# Side-chain swaps in an antibody Fv directed at a DUF3820 family protein

The starting design was an antibody Fv set against a DUF3820 family protein from Pseudomonadota. All structures and outcomes here were computed, and none was measured.

Target: MNPEKLKLLVAREMPFGKYQGRLLADLPGDYLNWFARQGFPAGELGSLLALMHEIDHNGLSALLDPLRTRPREPLRPGPSKTPIRFN

Starting design: VH: EVQLVESGGGLVQPGGSLRLSCAASGFTINSDGMHWVRQAPGKGLEWVASIDAYNGKTYYADSVKGRFTISADTSKNTAYLQMNSLRAEDTAVYYCARTDDRLKMYWGQGTLVTVSS VL: DIQMTQSPSSLSASVGDRVTITCRASQRDEYDDNVAWYQQKPGKAPKLLIYSASRLHSGVPSRFSGSRSGTDFTLTISSLQPEDFATYYCQQLMNWDPLTFGQGTKVEIK

The predicted pose of the binder on its target:
């Protein structure tokens, strides 16, 4: 287990998609399962999402709590069917 | 800044082989997805192959499976497309492309491959 | 596999016109807004305009915009300029086997 990767899960934000801006450790389990079915992104991001999926799948998410520097974020934006607004 | 420079295109006879190179700068190829996309004269864009150089997984269009091989040399920050058993329908401009972790795609300038007797 | 059906295949327009190009994805995916729009001029590589369905790429003029409604993704040019006569492509970026592009829309001078 690479402890630096575990720290990234609670530091790095999802850079795209429905939950953009949420910590990788705060991504919903069904979203992680969706990646597992269709394939994870390339590169380090994909490896972190796969690791988070493994942690979530095994019910181990609480092991990340001591590594957090900020509280778990409430759902924002939540699951939504409205189009993403342009800035 | 991200730059992708293709090389290795040219004229080749049917059944021949050619190796394309894509020299990358401004990012390391082991952190992103690398792709080859081709465009036949007067036609649209067609995906050819992809590699995730971080984990070594490769993906191919059915039209090139068994004939083309995508690879990456992370020490040279370069992706390759080995093209074997070339056919006339492989004639196209071949673009190298990179997908970053925001799923933005960056393109090289393209290199022309002509397969003709 | 996600197929992108792009329409129209070509259009003629005048400088100042509002232009709309549509791509329809073959399947609904509530998690997948990763559609890009490109501009391509003859002899040149595609140029990124829009990513994540609606986000404007850095340096792209604000007359370009993108939107999504269900499985329909739309590129809009609010006031066509002389440099905008080109071919436009959409692309989906979540499924890599295969990556898929729309067939293109050629925007020609009227």
């Amino acid at each position: 287990m690479n402890p630096e990767k575990l720290k990234l899960l609670v530091a790095r934000e999802m850079p795209f998609g429905k939950y953009q801006g949420r910590l990788l450790a705060d991504l919903p389990g069904d979203y992680l399962n969706w990646f597992a079915r269709q394939g994870f992104p390339a590169g380090e991001l994909g490896s972190l999402l796969a690791l988070m999926h493994e942690i979530d799948h095994n019910g181990l998410s609480a092991l990340l709590d001591p590594l957090r520097t900020r509280p778990r974020e409430p759902l924002r934006p939540g699951p939504s069917k409205t189009p993403i607004r342009f800035n | 800044e991200v730059q992708l420079v293709e090389s290795g295109g040219g004229l080749v006879q049917p059944g021949g082989s050619l190796r394309l190179s894509c020299a990358a700068s401004g990012f390391t190829i082991n952190s992103d997805g690398m792709h080859w996309v081709r465009q036949a004269p007067g036609k649209g864009l067609e995906w050819v192959a992809s590699i995730d150089a971080y984990n070594g997984k490769t993906y191919y269009a059915d039209s090139v499976k068994g004939r083309f091989t995508i690879s990456a040399d992370t020490s040279k920050n370069t992706a390759y497309l080995q093209m074997n058993s070339l056919r006339a329908e492989d004639t196209a401009v071949y673009y190298c492309a990179r997908t970053d972790d925001r799923l933005k795609m960056y393109w090289g300038q393209g290199t022309l491959v002509t397969v003709s007797s | 596999d996600i197929q992108m059906t792009q329409s129209p295949s070509s259009l003629s327009a005048s400088v100042g016109d509002r232009v709309t190009i549509t791509c329809r994805a073959s399947q609904r995916d509530e998690y997948d807004d990763n559609v890009a729009w490109y501009q391509q001029k003859p002899g040149k590589a595609p140029k990124l305009l829009i990513y994540s369905a609606s986000r404007l790429h850095s340096g792209v003029p604000s007359r370009f915009s993108g939107s999504r409604s269900g499985t329909d993704f739309t590129l809009t040019i609010s006031s066509l300029q002389p440099e905008d006569f080109a071919t436009y492509y959409c692309q989906q970026l979540m499924n890599w086997d295969p990556l898929t592009f729309g067939q293109g829309t050629k925007v020609e001078i009227k």

Residues are numbered sequentially along the heavy chain (HC), light chain (LC) and target. In CDR-H2, HC D52 packed on target A42 and hydrogen-bonded to the G43 backbone, while HC Y54 lay against target G43, E44 and S47 and hydrogen-bonded to K5. In CDR-H3, HC D101 formed a salt bridge with target R12, and HC L103 rested on target F16. In CDR-L1, LC D29, Y31 and D32 gathered around the target's helical W34. Each design was compared with the parent sequence, meaning the best one up to that point.

## 1. LC N95G/W96F

For the LC N95G/W96F variant, predicted affinity rose above the starting design's. In CDR-L3, LC N95 had made no steady contact, whereas glycine grazed target G39 and F40. LC F96 packed on target A42, as tryptophan had. Smaller residues may have fitted this target loop better, though neither swap was tested alone. Both were carried forward.

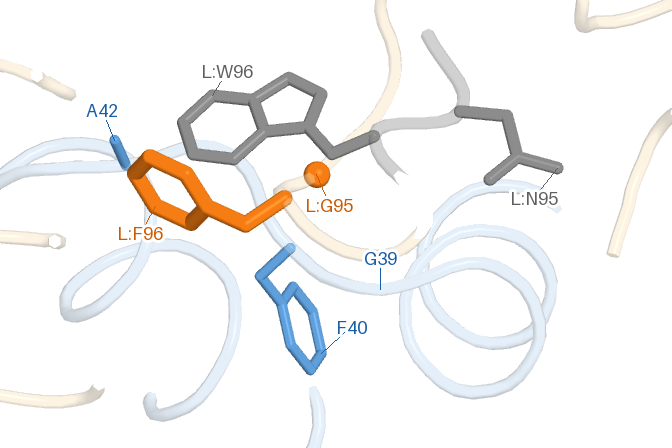
LC N95G/W96F near target G39, F40 and A42, with old side chains gray, new ones orange and target residues blue. Dashes in these pictures mark polar contacts in a single prediction; the text follows the consensus of the predictions, so the two can differ.

## 2. HC Y54R with LC D29L/N34Y

The modelled affinity of HC Y54R with LC D29L/N34Y sank far below the parent sequence's. The swaps removed the HC Y54 ring from target G43, E44 and S47, took away LC D29's hydrogen bond to target W34, and enlarged LC N34 beside target F16. No reliable binding geometry emerged, leaving the cause unresolved.

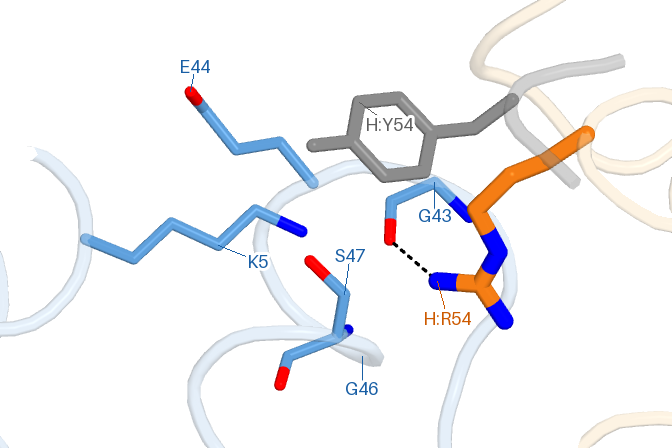
HC Y54R with target K5, G43, E44, G46 and S47.

## 3. LC Y31V

After LC Y31V, the binder was predicted to hold the target more loosely. The tyrosine had packed on target K18, D30, Y31 and W34 and hydrogen-bonded to D30. The variant could not be placed with confidence, but valine lacks both the reach and the hydroxyl for that role.

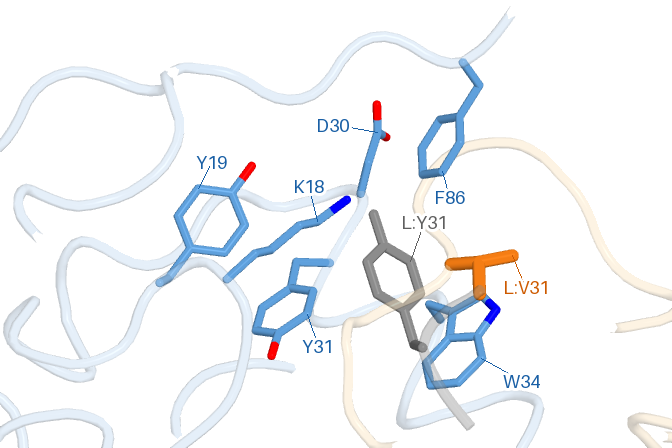
LC Y31V with target K18, Y19, D30, Y31, W34 and F86.

## 4. HC G56D

In the HC G56D variant, predicted recognition of the target was greatly improved. Neither residue made steady target contact, but neighbouring HC N55 gained a hydrogen bond to the target G43 backbone. The effect was probably indirect, with aspartate restraining a CDR-H2 loop that glycine had left flexible. The swap joined the parent sequence.

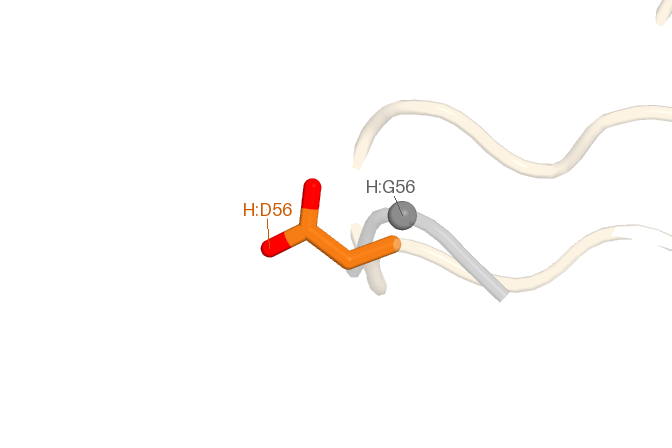
HC G56D, with no target residue close enough to draw.

## 5. HC Y54H/D101L/R102L

Introducing HC Y54H/D101L/R102L gave much looser predicted binding. HC H54 kept target G43 and E44 but lost S47. HC L101 retained target L45 while giving up P15 and the R12 salt bridge. HC L102 packed on target P15, which arginine had only brushed. That added nonpolar contact apparently did not offset the losses.

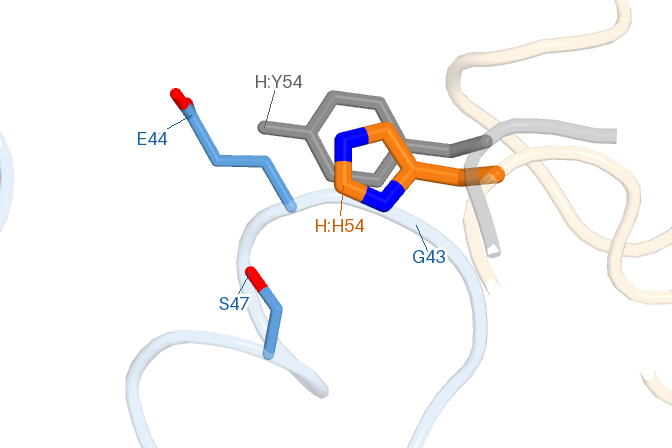
HC Y54H with target G43, E44 and S47.

## 6. HC D32V/N55D

For HC D32V/N55D, computed affinity fell steeply. HC position 32, in CDR-H1, only skimmed target A42 with either residue. HC D55 lost the hydrogen bond to the target G43 backbone, and LC Y31 left target Y19. Aspartate lacks asparagine's donor group and put a negative charge beside HC D56, either of which may have contributed.

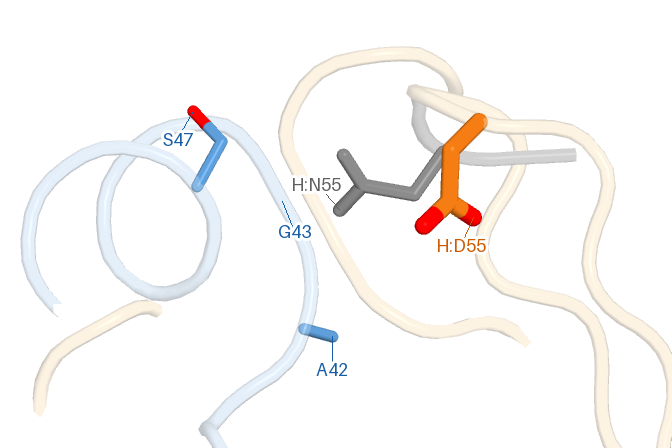
HC N55D with target A42, G43 and S47.

## 7. HC Y54N with LC D32I

The expected affinity of HC Y54N with LC D32I dropped far below the parent sequence's. The shorter HC N54 reached only target G43, and LC I32 scarcely met target W34, where aspartate had packed. The HC N55 hydrogen bond and LC Y31's contact with target Y19 also disappeared. LC D33 gained target G17, but both sides of the interface seemed to have loosened.

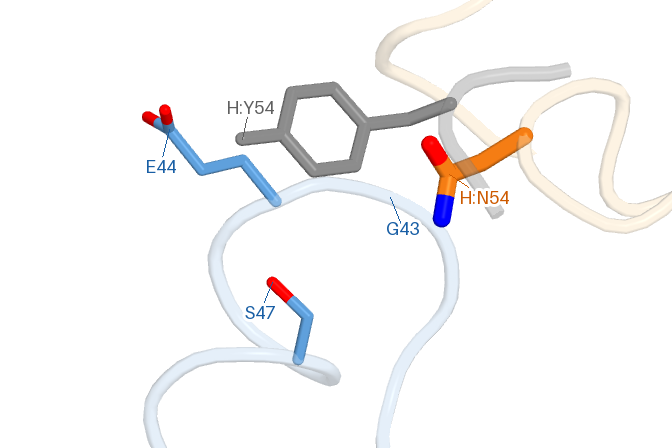
HC Y54N with target G43, E44 and S47.

## 8. HC N55R/D101V with LC D29Y

After HC N55R/D101V with LC D29Y, the modelled hold was about as tight as before. HC R55 traded the hydrogen bond for packing on target G46. HC V101 kept target P15 and L45 without the R12 salt bridge, and LC Y29 left target W34. LC E30 moved onto W34 and switched its salt bridge from target K18 to R37. LC D32 gained target G17, while LC N34 and M94 left F16. Gains and losses may have cancelled, and the parent sequence was retained.

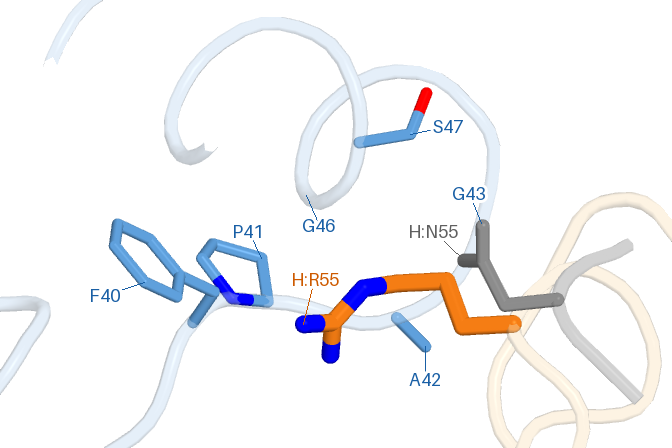
HC N55R with target F40, P41, A42, G43, G46 and S47.

## 9. HC N55H/L103W with LC Y31T

With HC N55H/L103W and LC Y31T, predicted recognition was far poorer, and no dependable complex was obtained. The design replaced the amide bonded to target G43, added bulk beside target F16 and removed the tyrosine ring from target W34. These effects could not be separated.

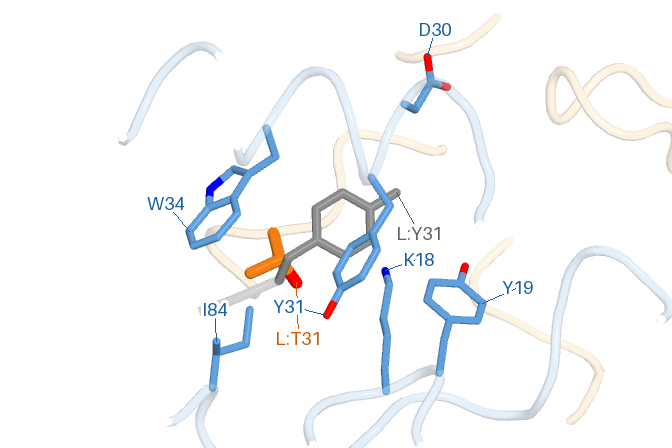
LC Y31T with target K18, Y19, D30, Y31, W34 and I84.

## 10. LC Y31L

Introducing LC Y31L gave looser predicted binding. Tyrosine had spanned target K18, Y19, D30, Y31 and W34, whereas leucine only grazed W34. LC D32 gained packing on target G17 and hydrogen bonds to target Y31 and the K18 backbone, but LC D29 lost its hydrogen bond to W34 and LC E30 its salt bridge to K18. As with valine, an aliphatic side chain seemed a poor substitute for a broad aromatic one.

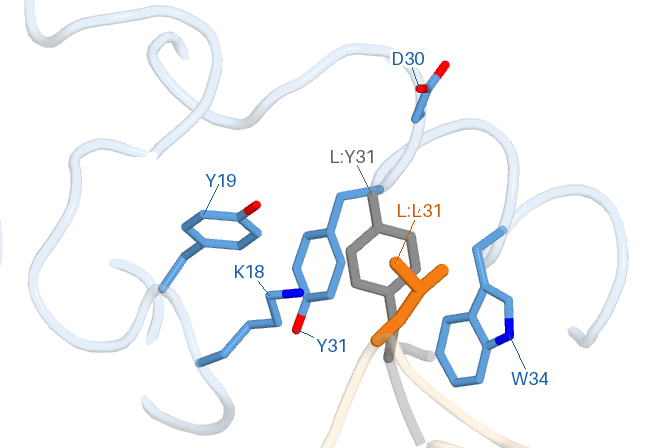
LC Y31L with target K18, Y19, D30, Y31 and W34.

## 11. HC D52E with LC D32V

For HC D52E with LC D32V, predicted affinity fell sharply, and the binding geometry was uncertain. Glutamate's extra methylene may have overshot the target G43 backbone, or branched valine may have sat badly against target W34.

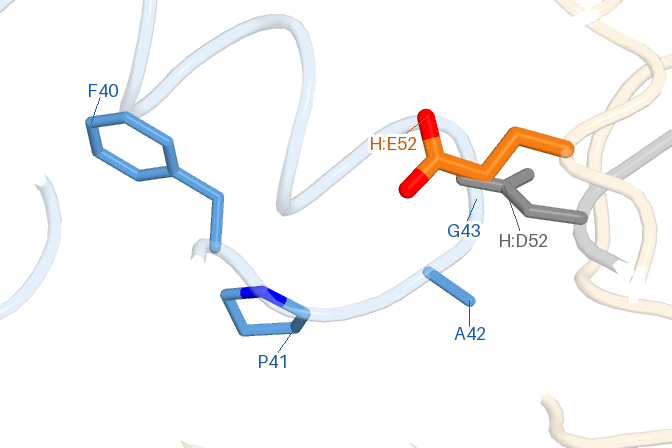
HC D52E with target F40, P41, A42 and G43.

## 12. HC S31D

The HC S31D variant's computed affinity stayed about level. Serine and aspartate both just brushed target G43, suggesting that this CDR-H1 position was too peripheral for the charge to matter. The swap was not kept.

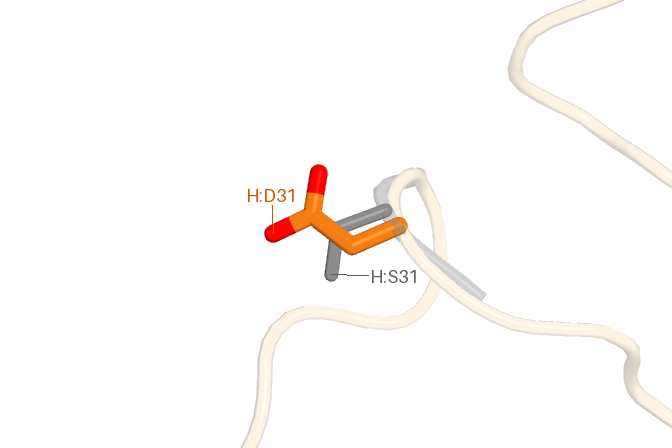
HC S31D, with no target residue near enough to show.

## 13. HC L103G with LC M94I

After HC L103G with LC M94I, the binder was predicted to hold on far more loosely. Glycine lost HC L103's contact with target F16. LC M94 had packed on target F16, W34 and F35, but isoleucine reached only W34. Uncovering these aromatic rings, particularly F16, was a plausible cause.

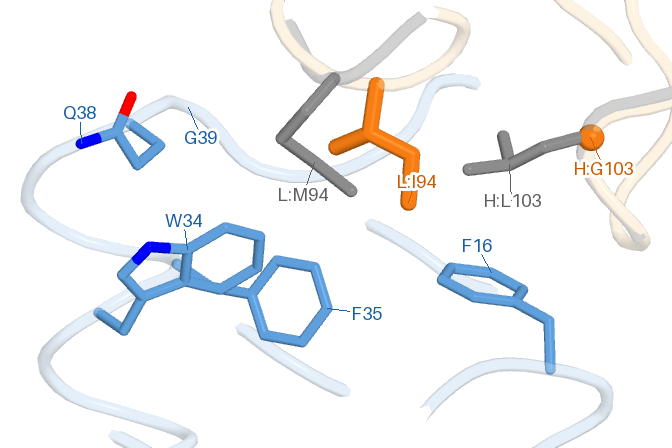
LC M94I and HC L103G with target F16, W34, F35, Q38 and G39.

## 14. LC R55L

In the LC R55L variant, modelled recognition roughly equalled the parent sequence's. This CDR-L2 swap exchanged a hydrogen bond to target Q20 for a glancing contact with T82, and LC Y31 left target Y19. Both lost contacts appeared dispensable, and the parent sequence stood.

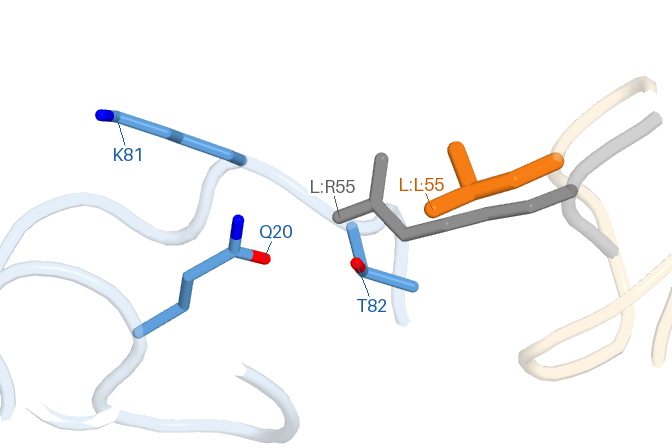
LC R55L with target Q20, K81 and T82.

## 15. HC G33I with LC Y31I

Introducing HC G33I with LC Y31I gave much weaker predicted binding and no trustworthy placement. The tyrosine's broad contacts were again put at risk, and isoleucine may also have crowded target A42, which HC G33 had lightly touched.

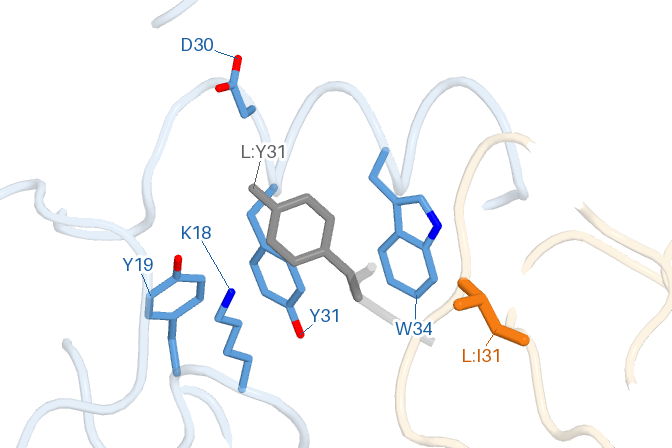
LC Y31I, laid onto the parent sequence's pose, with target K18, Y19, D30, Y31 and W34.

## 16. HC R102E with LC M94N/P98I

For HC R102E with LC M94N/P98I, predicted affinity rose. HC E102 skimmed target P15, F16 and Q20, as arginine had. LC N94 gave up methionine's aromatic contacts, and LC position 98 remained without steady contact. However, LC F96 gained packing on target F16, F35 and F40, while LC N34 left F16 and LC E30 lost target K18. CDR-L3 may have rearranged to let phenylalanine take over from methionine. The swaps were carried forward as a set.

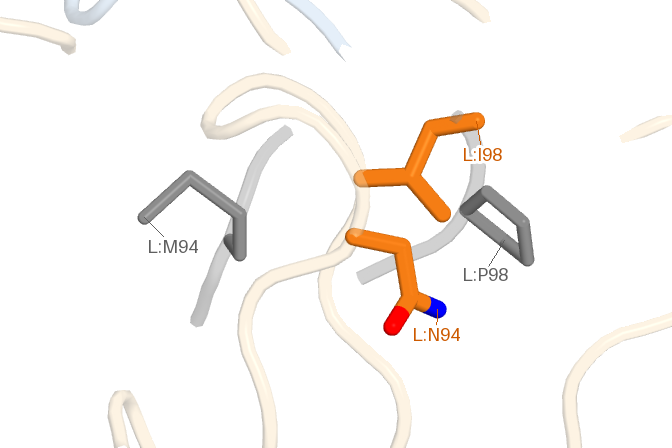
LC M94N/P98I, with the old binder laid onto the new pose and no target residue close enough to draw.

## Final design

The best design combined HC G56D/R102E with LC M94N/N95G/W96F/P98I. Its predicted binding was far stronger than at the start, with moderate confidence in the interface.

Final sequence: VH: EVQLVESGGGLVQPGGSLRLSCAASGFTINSDGMHWVRQAPGKGLEWVASIDAYNDKTYYADSVKGRFTISADTSKNTAYLQMNSLRAEDTAVYYCARTDDELKMYWGQGTLVTVSS VL: DIQMTQSPSSLSASVGDRVTITCRASQRDEYDDNVAWYQQKPGKAPKLLIYSASRLHSGVPSRFSGSRSGTDFTLTISSLQPEDFATYYCQQLNGFDILTFGQGTKVEIK

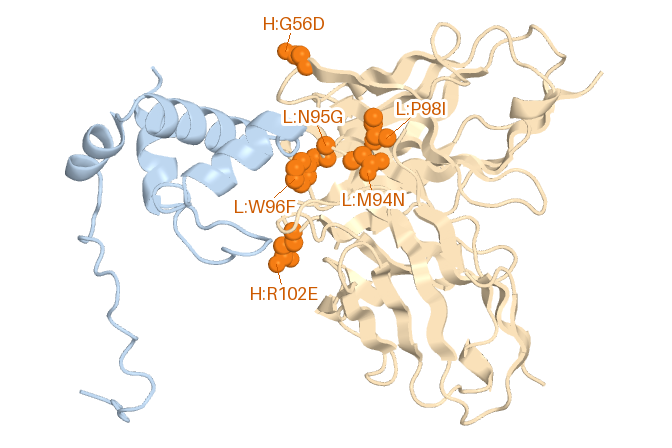
The final complex, with the target pale blue, the binder pale orange and side chains that differ from the start as orange spheres.

The predictions favored covering the target's aromatic patch. This meant tyrosine at LC 31 against target K18, D30, Y31 and W34, leucine at HC 103 on target F16, and phenylalanine at LC 96 against target F16, W34, F35 and Q38 through P41. Alongside, LC G95 hydrogen-bonded through its backbone to target Q38, and LC D29 paired with target R37.

At target A42 to E44, they favored tyrosine at HC 54 and short polar residues at HC 52 and 55 bonding to the G43 backbone, supported by aspartate at HC 56. The bonds to target R12 and Q20 appeared optional. The clearest swap to avoid was an aliphatic residue at LC 31. Replacing HC D52, Y54 or L103, or LC D32, was also disfavored, although those positions were only changed in combinations.